# A minibinder against Ladderlectin-like from Percomorphaceae

Target, Ladderlectin-like (possibly a single domain): MFAGCTTGWTQFNGKCYIYEPRSMTYAEAEKNCQNKGANLASVHSDEEYKHLQNVVYQATNANGQAWIGGSDCQQKGVWFWSDGTTFDYAKWCRGQPDNFGGNQGCAYMNYGDYDCLDWDDGICATLFPSVCIKRP

Starting binder: MKKIKVTKDQFENAKLILKEIVDNPELKKDPENVEKFLKKTGINNLSEEEKEEVKKEVKKIFEKEGLTAEEAIEEFKKLVEIQ

The two are predicted to dock like this:
């Protein structure tokens, strides 16, 4: 049964999304989402990613970088979503993830390299805004 | 050149990436890594002219041998006005 999303969240495919404009590390961003009853956003289809991009664009009128819930910090090359759903979809920009410098284990969207608005792996301590996802 | 305006958070991001480059000199071999530097910091408010000027100056920093992370950060700090 779908309940509506509370004020400030947008609904897509039975889930609620909200943009967090404050820049935080990946871990701070995940904890912030959890304090709202949510997680950093997982993505499981092109349609979900298009909605996620729209969430960022509507909040900022721009395609800014934002943390999403993917990480491979437990084992390089083995990706997990922080919300515990299966990592069964990825939309990496060309040449990504590249583990730039050997110390990048957290996924963010809207990388921006040559018109690429898809994913890159970043240093988890990087300060980015984020998108949270929760069930109603 | 005129200093570019960056936020405190963007400057902190730049410090992280400059440390990675100092610790991994192989990153200097790919000329696109200057572009990747700017994208990975989240600096996103530059005109095309400012981007090219910053890339030119960052490339000079990458080309200096023997810099510590702190020295690379001090060189980059000369290019920016932190808000």
């Amino acid at each position: 049964m779908f309940a509506g999303c509370t004020t400030g969240w947008t609904q897509f495919n039975g889930k609620c999304y909200i943009y967090e404009p404050r820049s935080m590390t990946y871990a701070e961003a995940e904890k912030n989402c959890q304090n709202k009853g949510a997680n950093l956003a997982s993505v499981h289809s092109d349609e979900e990613y298009k909605h996620l991009q729209n969430v960022v664009y509507q909040a900022t009128n721009a395609n800014g970088q934002a943390w999403i819930g993917g990480s491979d910090c437990q084992q390089k090359g083995v990706w997990f979503w922080s919300d515990g759903t299966t990592f069964d979809y990825a939309k990496w920009c060309r040449g990504q993830p590249d583990n730039f410098g050997g110390n990048q284990g957290c996924a963010y969207m809207n990388y921006g390299d040559y018109d690429c608005l898809d994913w890159d792996d970043g240093i988890c301590a990087t300060l980015f805004p984020s998108v949270c996802i929760k069930r109603p | 050149m005129k200093k570019i305006k960056v936020t405190k958070d963007q400057f902190e991001n730049a410090k992280l990436i400059l440390k990675e480059i100092v610790d991994n000199p192989e990153l200097k071999k790919d000329p696109e890594n200057v572009e990747k530097f700017l994208k990975k910091t989240g600096i996103n408010n530059l005109s095309e002219e400012e981007k090219e000027e910053v890339k030119k100056e960052v490339k000079k920093i990458f080309e200096k041998e023997g810099l510590t992370a702190e020295e690379a950060i001090e060189e980059f700090k000369k290019l920016v006005e932190i808000q």

All structures here are predicted, and the effect of each sequence change is inferred from computation rather than measured.

## Polar contacts near target Y111 and N103

The first mutant is K39→H, in binder helix 3. K39 lies against target Y111, G112 and D113 and hydrogen bonds to the G112 backbone, while its own backbone bonds to target Q65. The replacement is computed to be favorable, and the mutant becomes the parent sequence. H39 keeps everything except the G112 bond. A compact ring may suit this loop better than a flexible lysine.

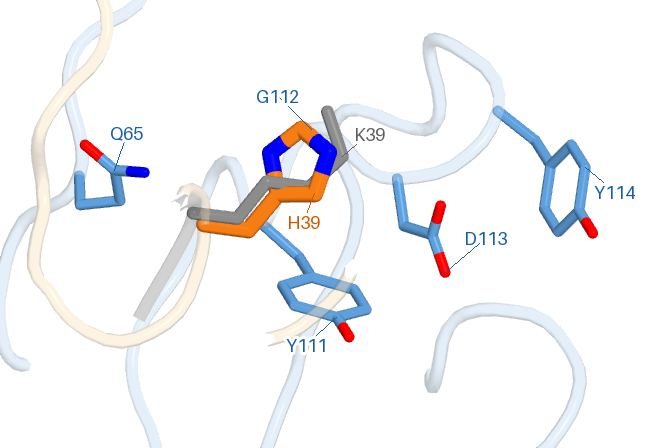
K39→H beside Q65 and Y111 to Y114, with the old side chain gray, the new one orange and target residues blue. These views use one predicted model apiece and draw its polar contacts as dashes; the description keeps to bonds found in a majority of the models.

E20→D/E32→D shortens two acidic side chains. E20, in helix 1, hydrogen bonds to target N103 and touches I123, and loop residue E32 bonds to target Y114. The pair is computed to be unfavorable. Both bonds disappear, probably because aspartate lacks the reach, though neither loss can be blamed separately.

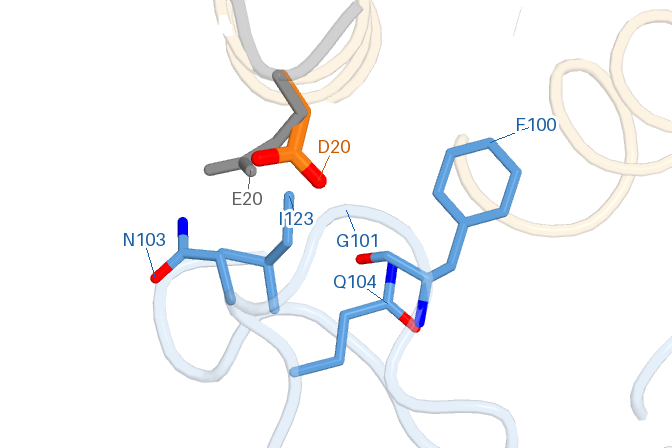
E20→D near target F100, N103 and I123.

K36→R/H39→K alters two helix 3 residues: K36, which forms a salt bridge with target D98 and rests on F100, and H39, on the Y111 loop. The computed effect is unfavorable. R36 keeps F100 but loses the bridge, and K39 regains its G112 bond. Undoing the first replacement could by itself explain the decline.

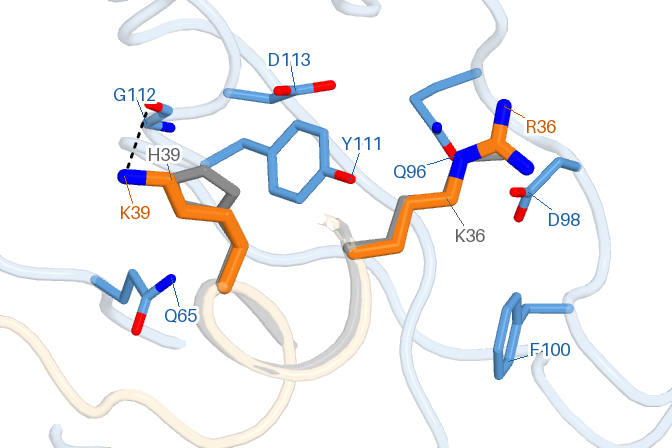
K36→R/H39→K with target D98, F100 and the Y111 loop.

## Helix 1 along target I123 to F128

In helix 1, L16 sits on target I123 and A125. L16→W is computed to be strongly unfavorable. Tryptophan retains only A125, and the binder's E32 loses its bond to target Y114. This small hydrophobic patch seems to fit leucine better than a broad ring.

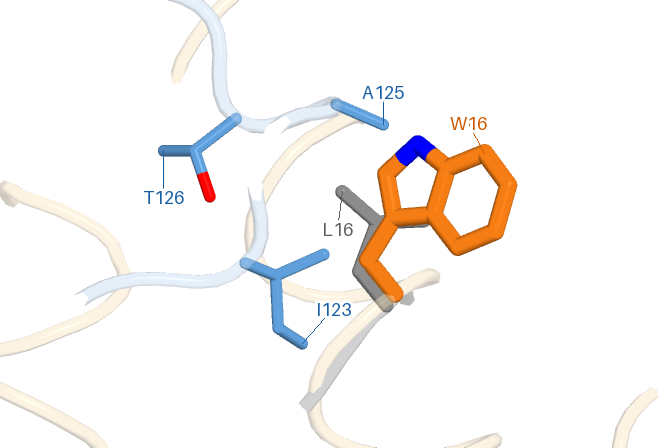
L16→W beside target I123, A125 and T126.

D9→W changes an earlier residue of that helix, which touches target S23 and L127. It is computed to be unfavorable. W9 adds target F128, and binder K51 gains a salt bridge to D113, but L16 loses I123 and E32 loses Y114. The bulky ring may shift the binder, trading established contacts for new ones.

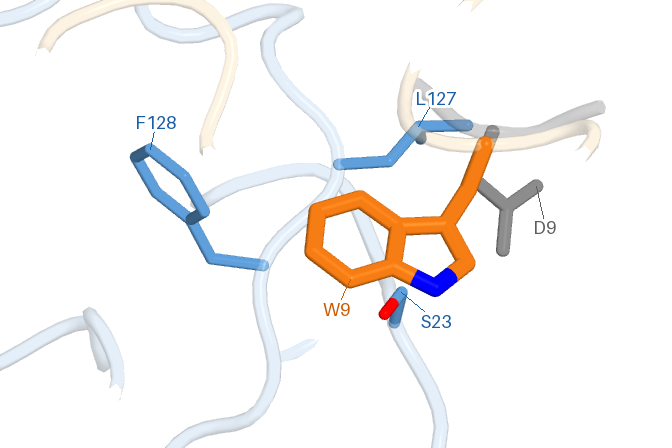
D9→W with target S23, L127 and F128.

## Helix 3 and its neighbors

K40→V replaces a helix 3 lysine that forms salt bridges with target D98 and D120, hydrogen bonds to Q104 and the D121 backbone, and lies against F100. Computation finds it strongly unfavorable. Valine only grazes the target, and binder L16 and E20 both lose I123. A short, uncharged side chain cannot reach into this acidic site, and its loss apparently unsettles helix 1 too.

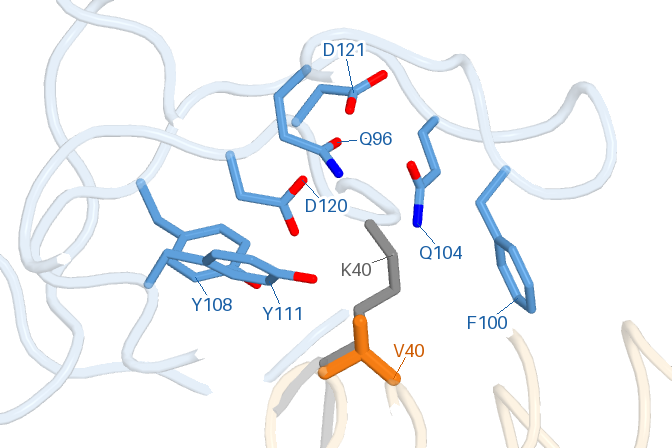
K40→V among target F100, Q104, D120 and D121.

D9→L/H39→A combines the position beside target S23 and L127 with the one on the Y111 loop. The mutant is computed to be very unfavorable. L9 keeps the same partners, but A39 loses G112 and D113, and binder N13 no longer packs against L127. Lost coverage of the loop is a plausible cause, although L9 may contribute.

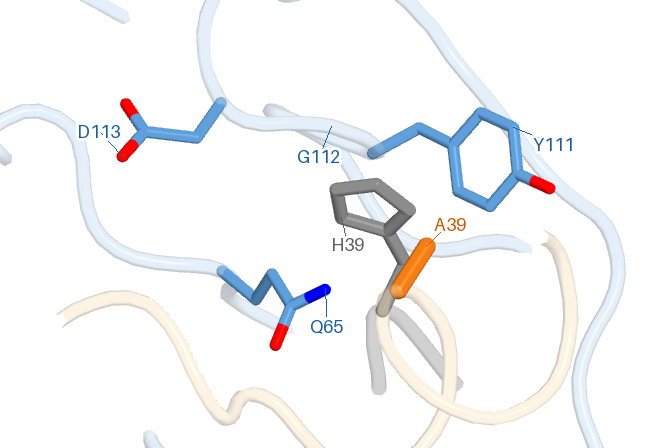
H39→A beside target Q65, Y111, G112 and D113.

In I17→V/T41→S, helix 1 residue I17 only brushes target F100, Q104 and I123, and helix 3 residue T41 has no lasting target contact. The pair is computed to be favorable, and both replacements enter the parent sequence. Neither new residue gains a contact. Binder H39 exchanges its D113 contact for a hydrogen bond to D115, E32 loses Y114, and E35 now sits near the like-charged D115 instead of D113. Smaller side chains may let the helices settle differently, but the contacts give no clear explanation.

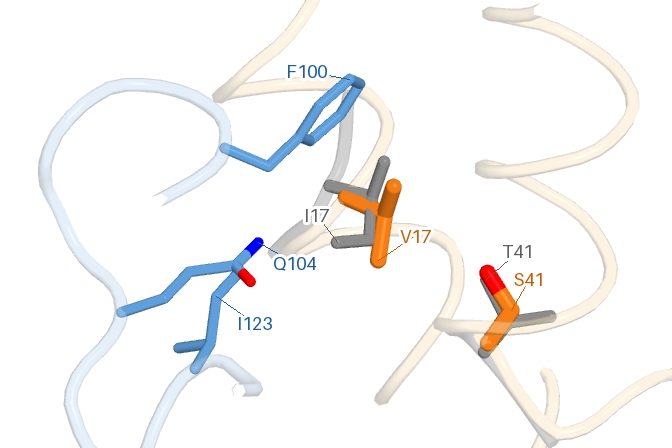
I17→V/T41→S with target F100, Q104 and I123.

## From target L127 to the F100 loop

N13, in helix 1, lies against target T126 and L127 and hydrogen bonds to the L127 backbone. N13→K is computed to be strongly unfavorable. The prediction cannot place this mutant reliably, so its contacts are unknown. A short amide probably meets that backbone in a way a long, charged lysine cannot.

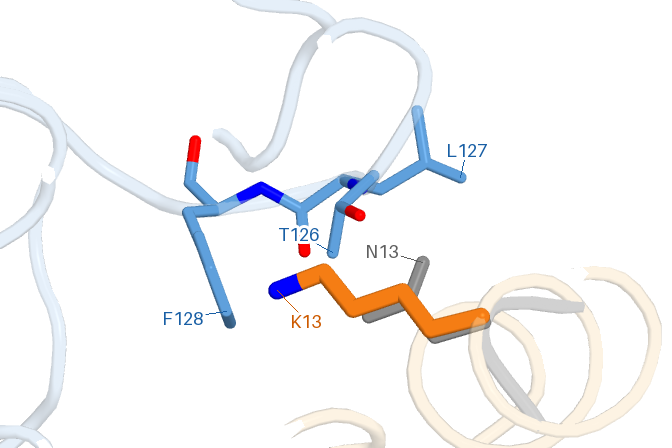
N13→K, overlaid on the parent's pose, beside target T126, L127 and F128.

V17→W/N44→D changes a valine that skims target F100 and I123 and a loop asparagine that touches D113. This combination is computed to be very unfavorable. W17 presses against Q104 and I123, and D44 leaves the target. Binder K36 loses F100, and H39 loses its D115 bond. Crowding by tryptophan, repulsion between D44 and D113, or both could be responsible.

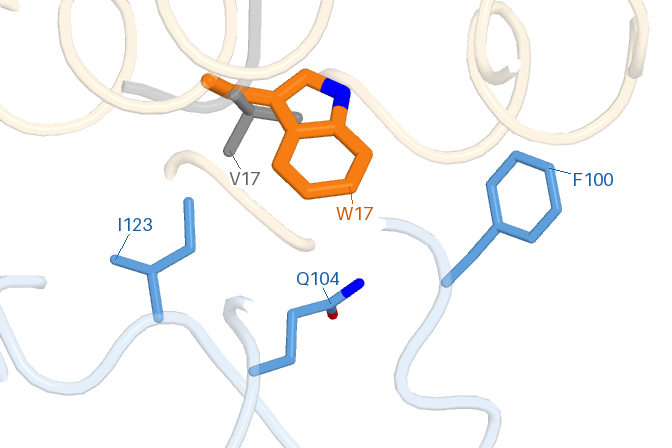
V17→W near target F100, Q104 and I123.

L27→S changes a helix 2 residue resting on target F100. The computed effect is neutral, so the parent sequence stays. Serine still touches F100 and bonds to the G101 backbone, while binder D30 reaches F100 and K40 adds a salt bridge to D121. These gains may offset the lost hydrophobic surface.

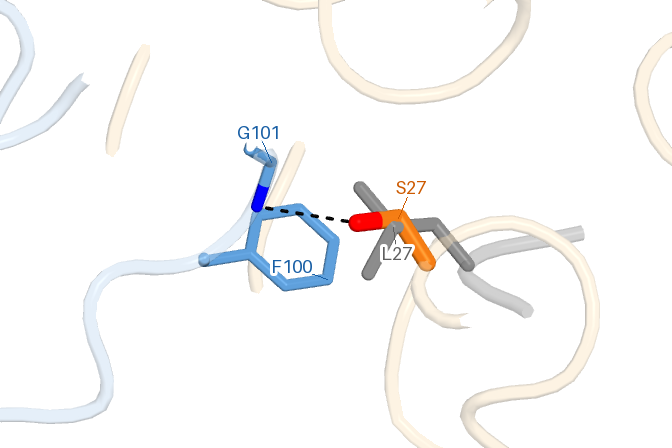
L27→S beside target F100 and G101.

K28→R/H39→K pairs a helix 2 lysine that makes no persistent target contact with the histidine now touching Y111 and G112 and bonded to D115. It is computed to be unfavorable. R28 stays off the target, and K39 forms a salt bridge with D115. Given the first mutant, lysine at 39 is the likelier cause, suggesting that shape matters more here than charge pairing.

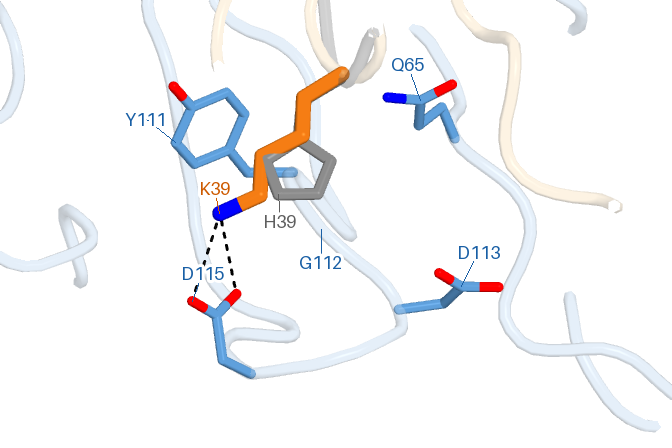
H39→K with target Y111, G112, D113 and D115.

L27→I returns to the leucine on target F100. It is computed to be neutral and is not kept. Isoleucine touches both F100 and G101, while binder H39 trades its D115 bond for contact with Y114 and K40 bridges to D121. With serine also tolerated, position 27 appears undemanding.

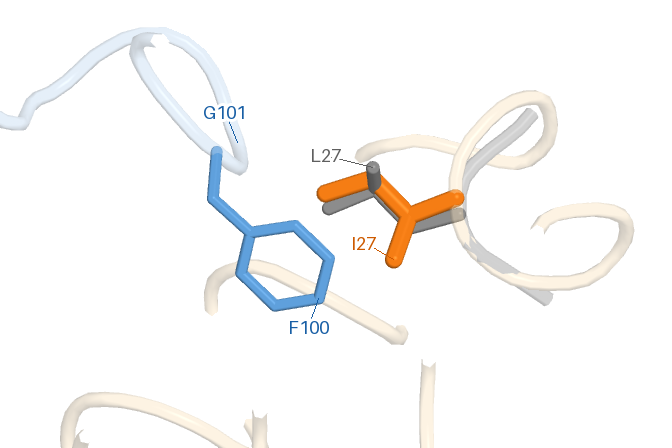
L27→I beside target F100 and G101.

K36→R/E48→A replaces the lysine on target D98 and F100 and a helix 4 glutamate that just reaches Y114. Computation finds little change, and the parent sequence stands. R36 makes only glancing contacts, and A48 has no steady ones. Unless the two effects cancel, this salt bridge is dispensable, which also points to position 39 as the problem in K36→R/H39→K.

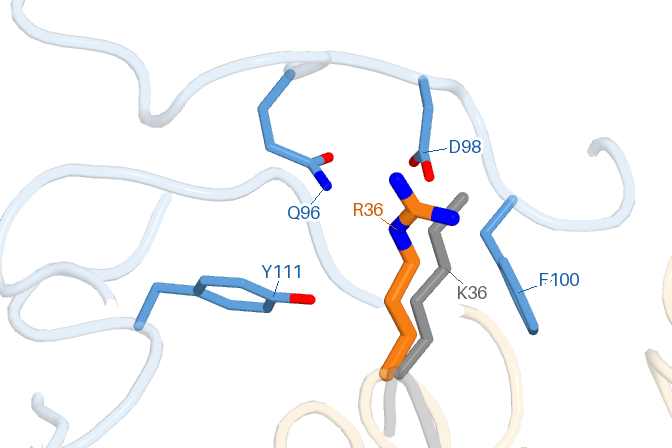
K36→R near target Q96, D98, F100 and Y111.

## The loops and flanks of the site

In H39→V/G42→Q, the histidine engages target Q65, Y111, G112 and D115, while the loop glycine sits loosely near Q65 and F128. The mutant is computed to be strongly unfavorable. V39 touches Y111 and D113 but loses G112 and both hydrogen bonds, and Q42 lies against Q65 and F128. Valine may fit poorly, or replacing the flexible glycine may strain the binder's loop.

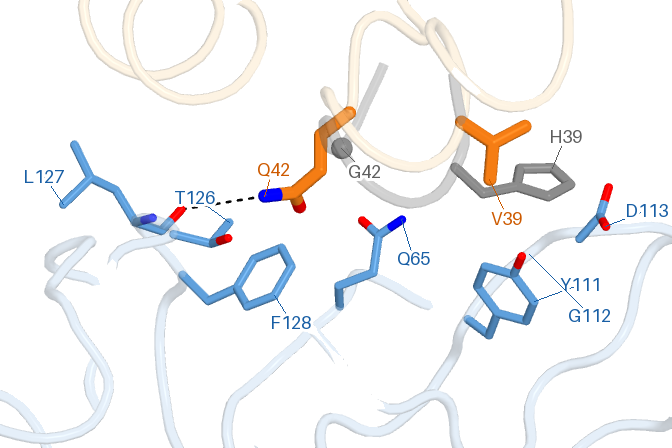
H39→V/G42→Q with target Q65, the Y111 loop and F128.

D9→E/E48→S changes the aspartate on target L127 and the glutamate at the edge of Y114. The pair is computed to be neutral and is set aside. E9 adds S23, S48 has no stable contact, and binder N44 bonds to Q65. Both positions seem to accept modest changes.

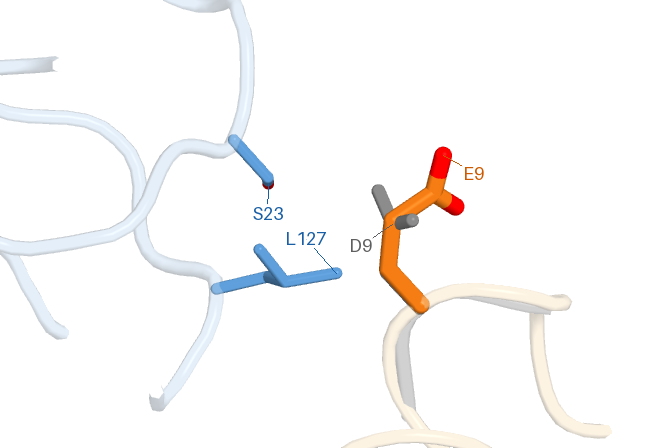
D9→E beside target S23 and L127.

L16→Y revisits the leucine on target I123 and A125. The computed result is strongly unfavorable. Tyrosine keeps only A125, while binder E20 loses I123 and H39 loses its D115 bond. As with tryptophan, an aromatic ring seems unable to reproduce leucine's fit.

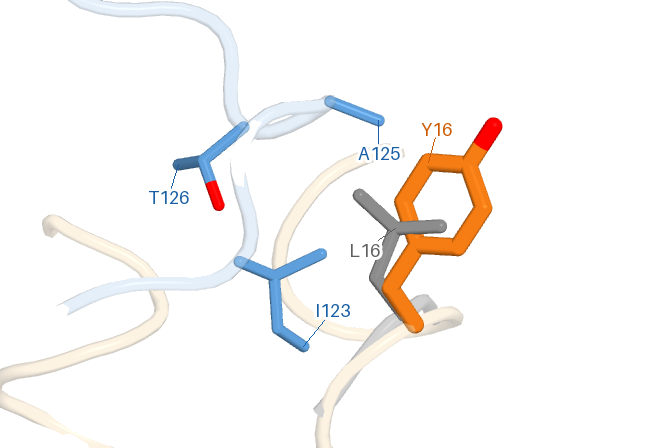
L16→Y beside target I123, A125 and T126.

D9→E/L16→R changes both the aspartate on target L127 and that same leucine on I123 and A125. It is computed to be unfavorable. E9 adds S23 and binder K40 bridges to D121, but R16 loses I123. Since E9 was tolerated in another pair, arginine is the likely cause. Every replacement tried at 16 gives up I123.

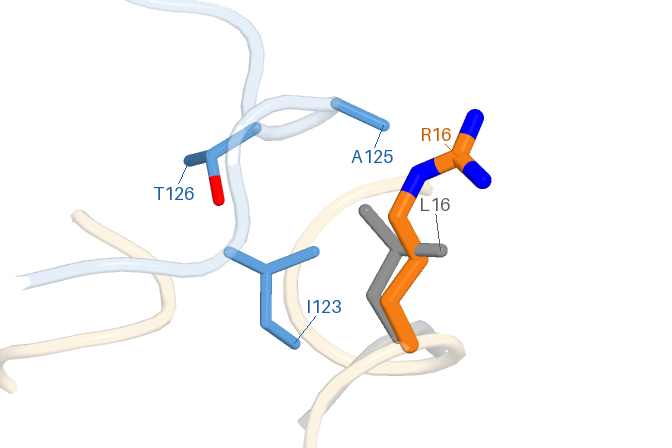
L16→R beside target I123, A125 and T126.

N24→Q/K36→Y alters a loop asparagine touching target G101 and the lysine on D98 and F100. The pair is computed to be very unfavorable. No dependable binding arrangement emerges, so there are no new contacts to interpret. Either larger side chain might disturb the fit around the F100 loop.

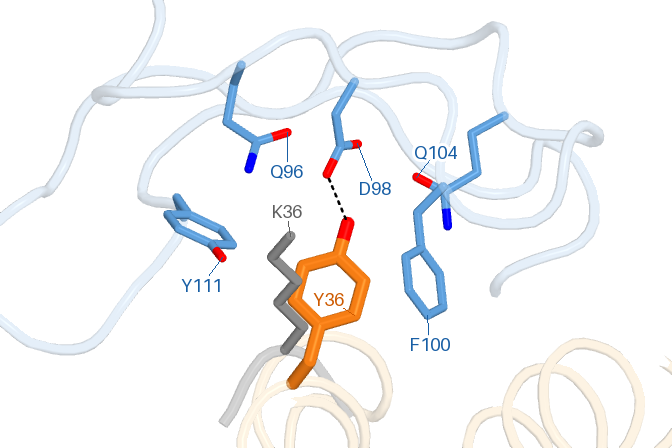
K36→Y near target D98, F100, Q104 and Y111.

## The interface as a whole

The best design carries I17→V/K39→H/T41→S. It is computed to be far more favorable than the starting binder, and its interface is predicted with confidence.

Final binder: MKKIKVTKDQFENAKLVLKEIVDNPELKKDPENVEKFLHKSGINNLSEEEKEEVKKEVKKIFEKEGLTAEEAIEEFKKLVEIQ

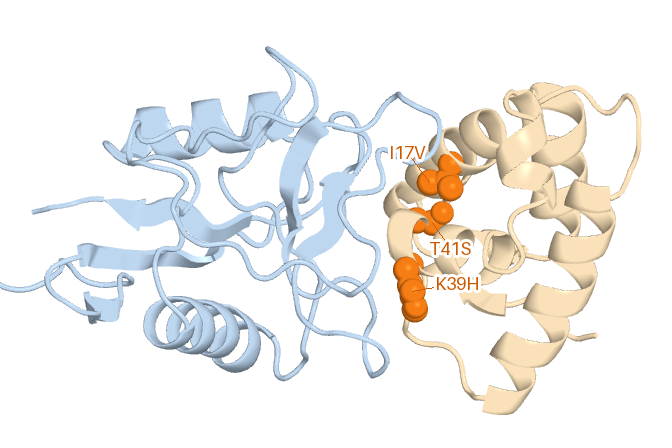
The final complex, with the target pale blue, the binder pale orange and side chains that differ from the start as orange spheres.

The predictions favor a binder anchored by two helices. Helix 3 should offer a long, positive side chain at 40, where lysine reaches target D98, Q104, D120 and D121, and histidine at 39 against the Y111 loop. Helix 1 should offer a short amide at 13 for the target's L127 backbone and leucine at 16 for I123 and A125. With less certainty, because they were changed only in pairs, the predictions favor glutamate at 20 for target N103 and small residues at 17 and 41.

Binder positions 27 and 48 appear tolerant, as do conservative replacements at 9 and 36. The modelled results argue against aromatic rings at 9 and 16, lysine at 13, valine at 40, and probably arginine at 16 and bulk at 17. Extra contacts alone do not improve the prediction, and preserving the fit of the anchoring residues appears to matter more.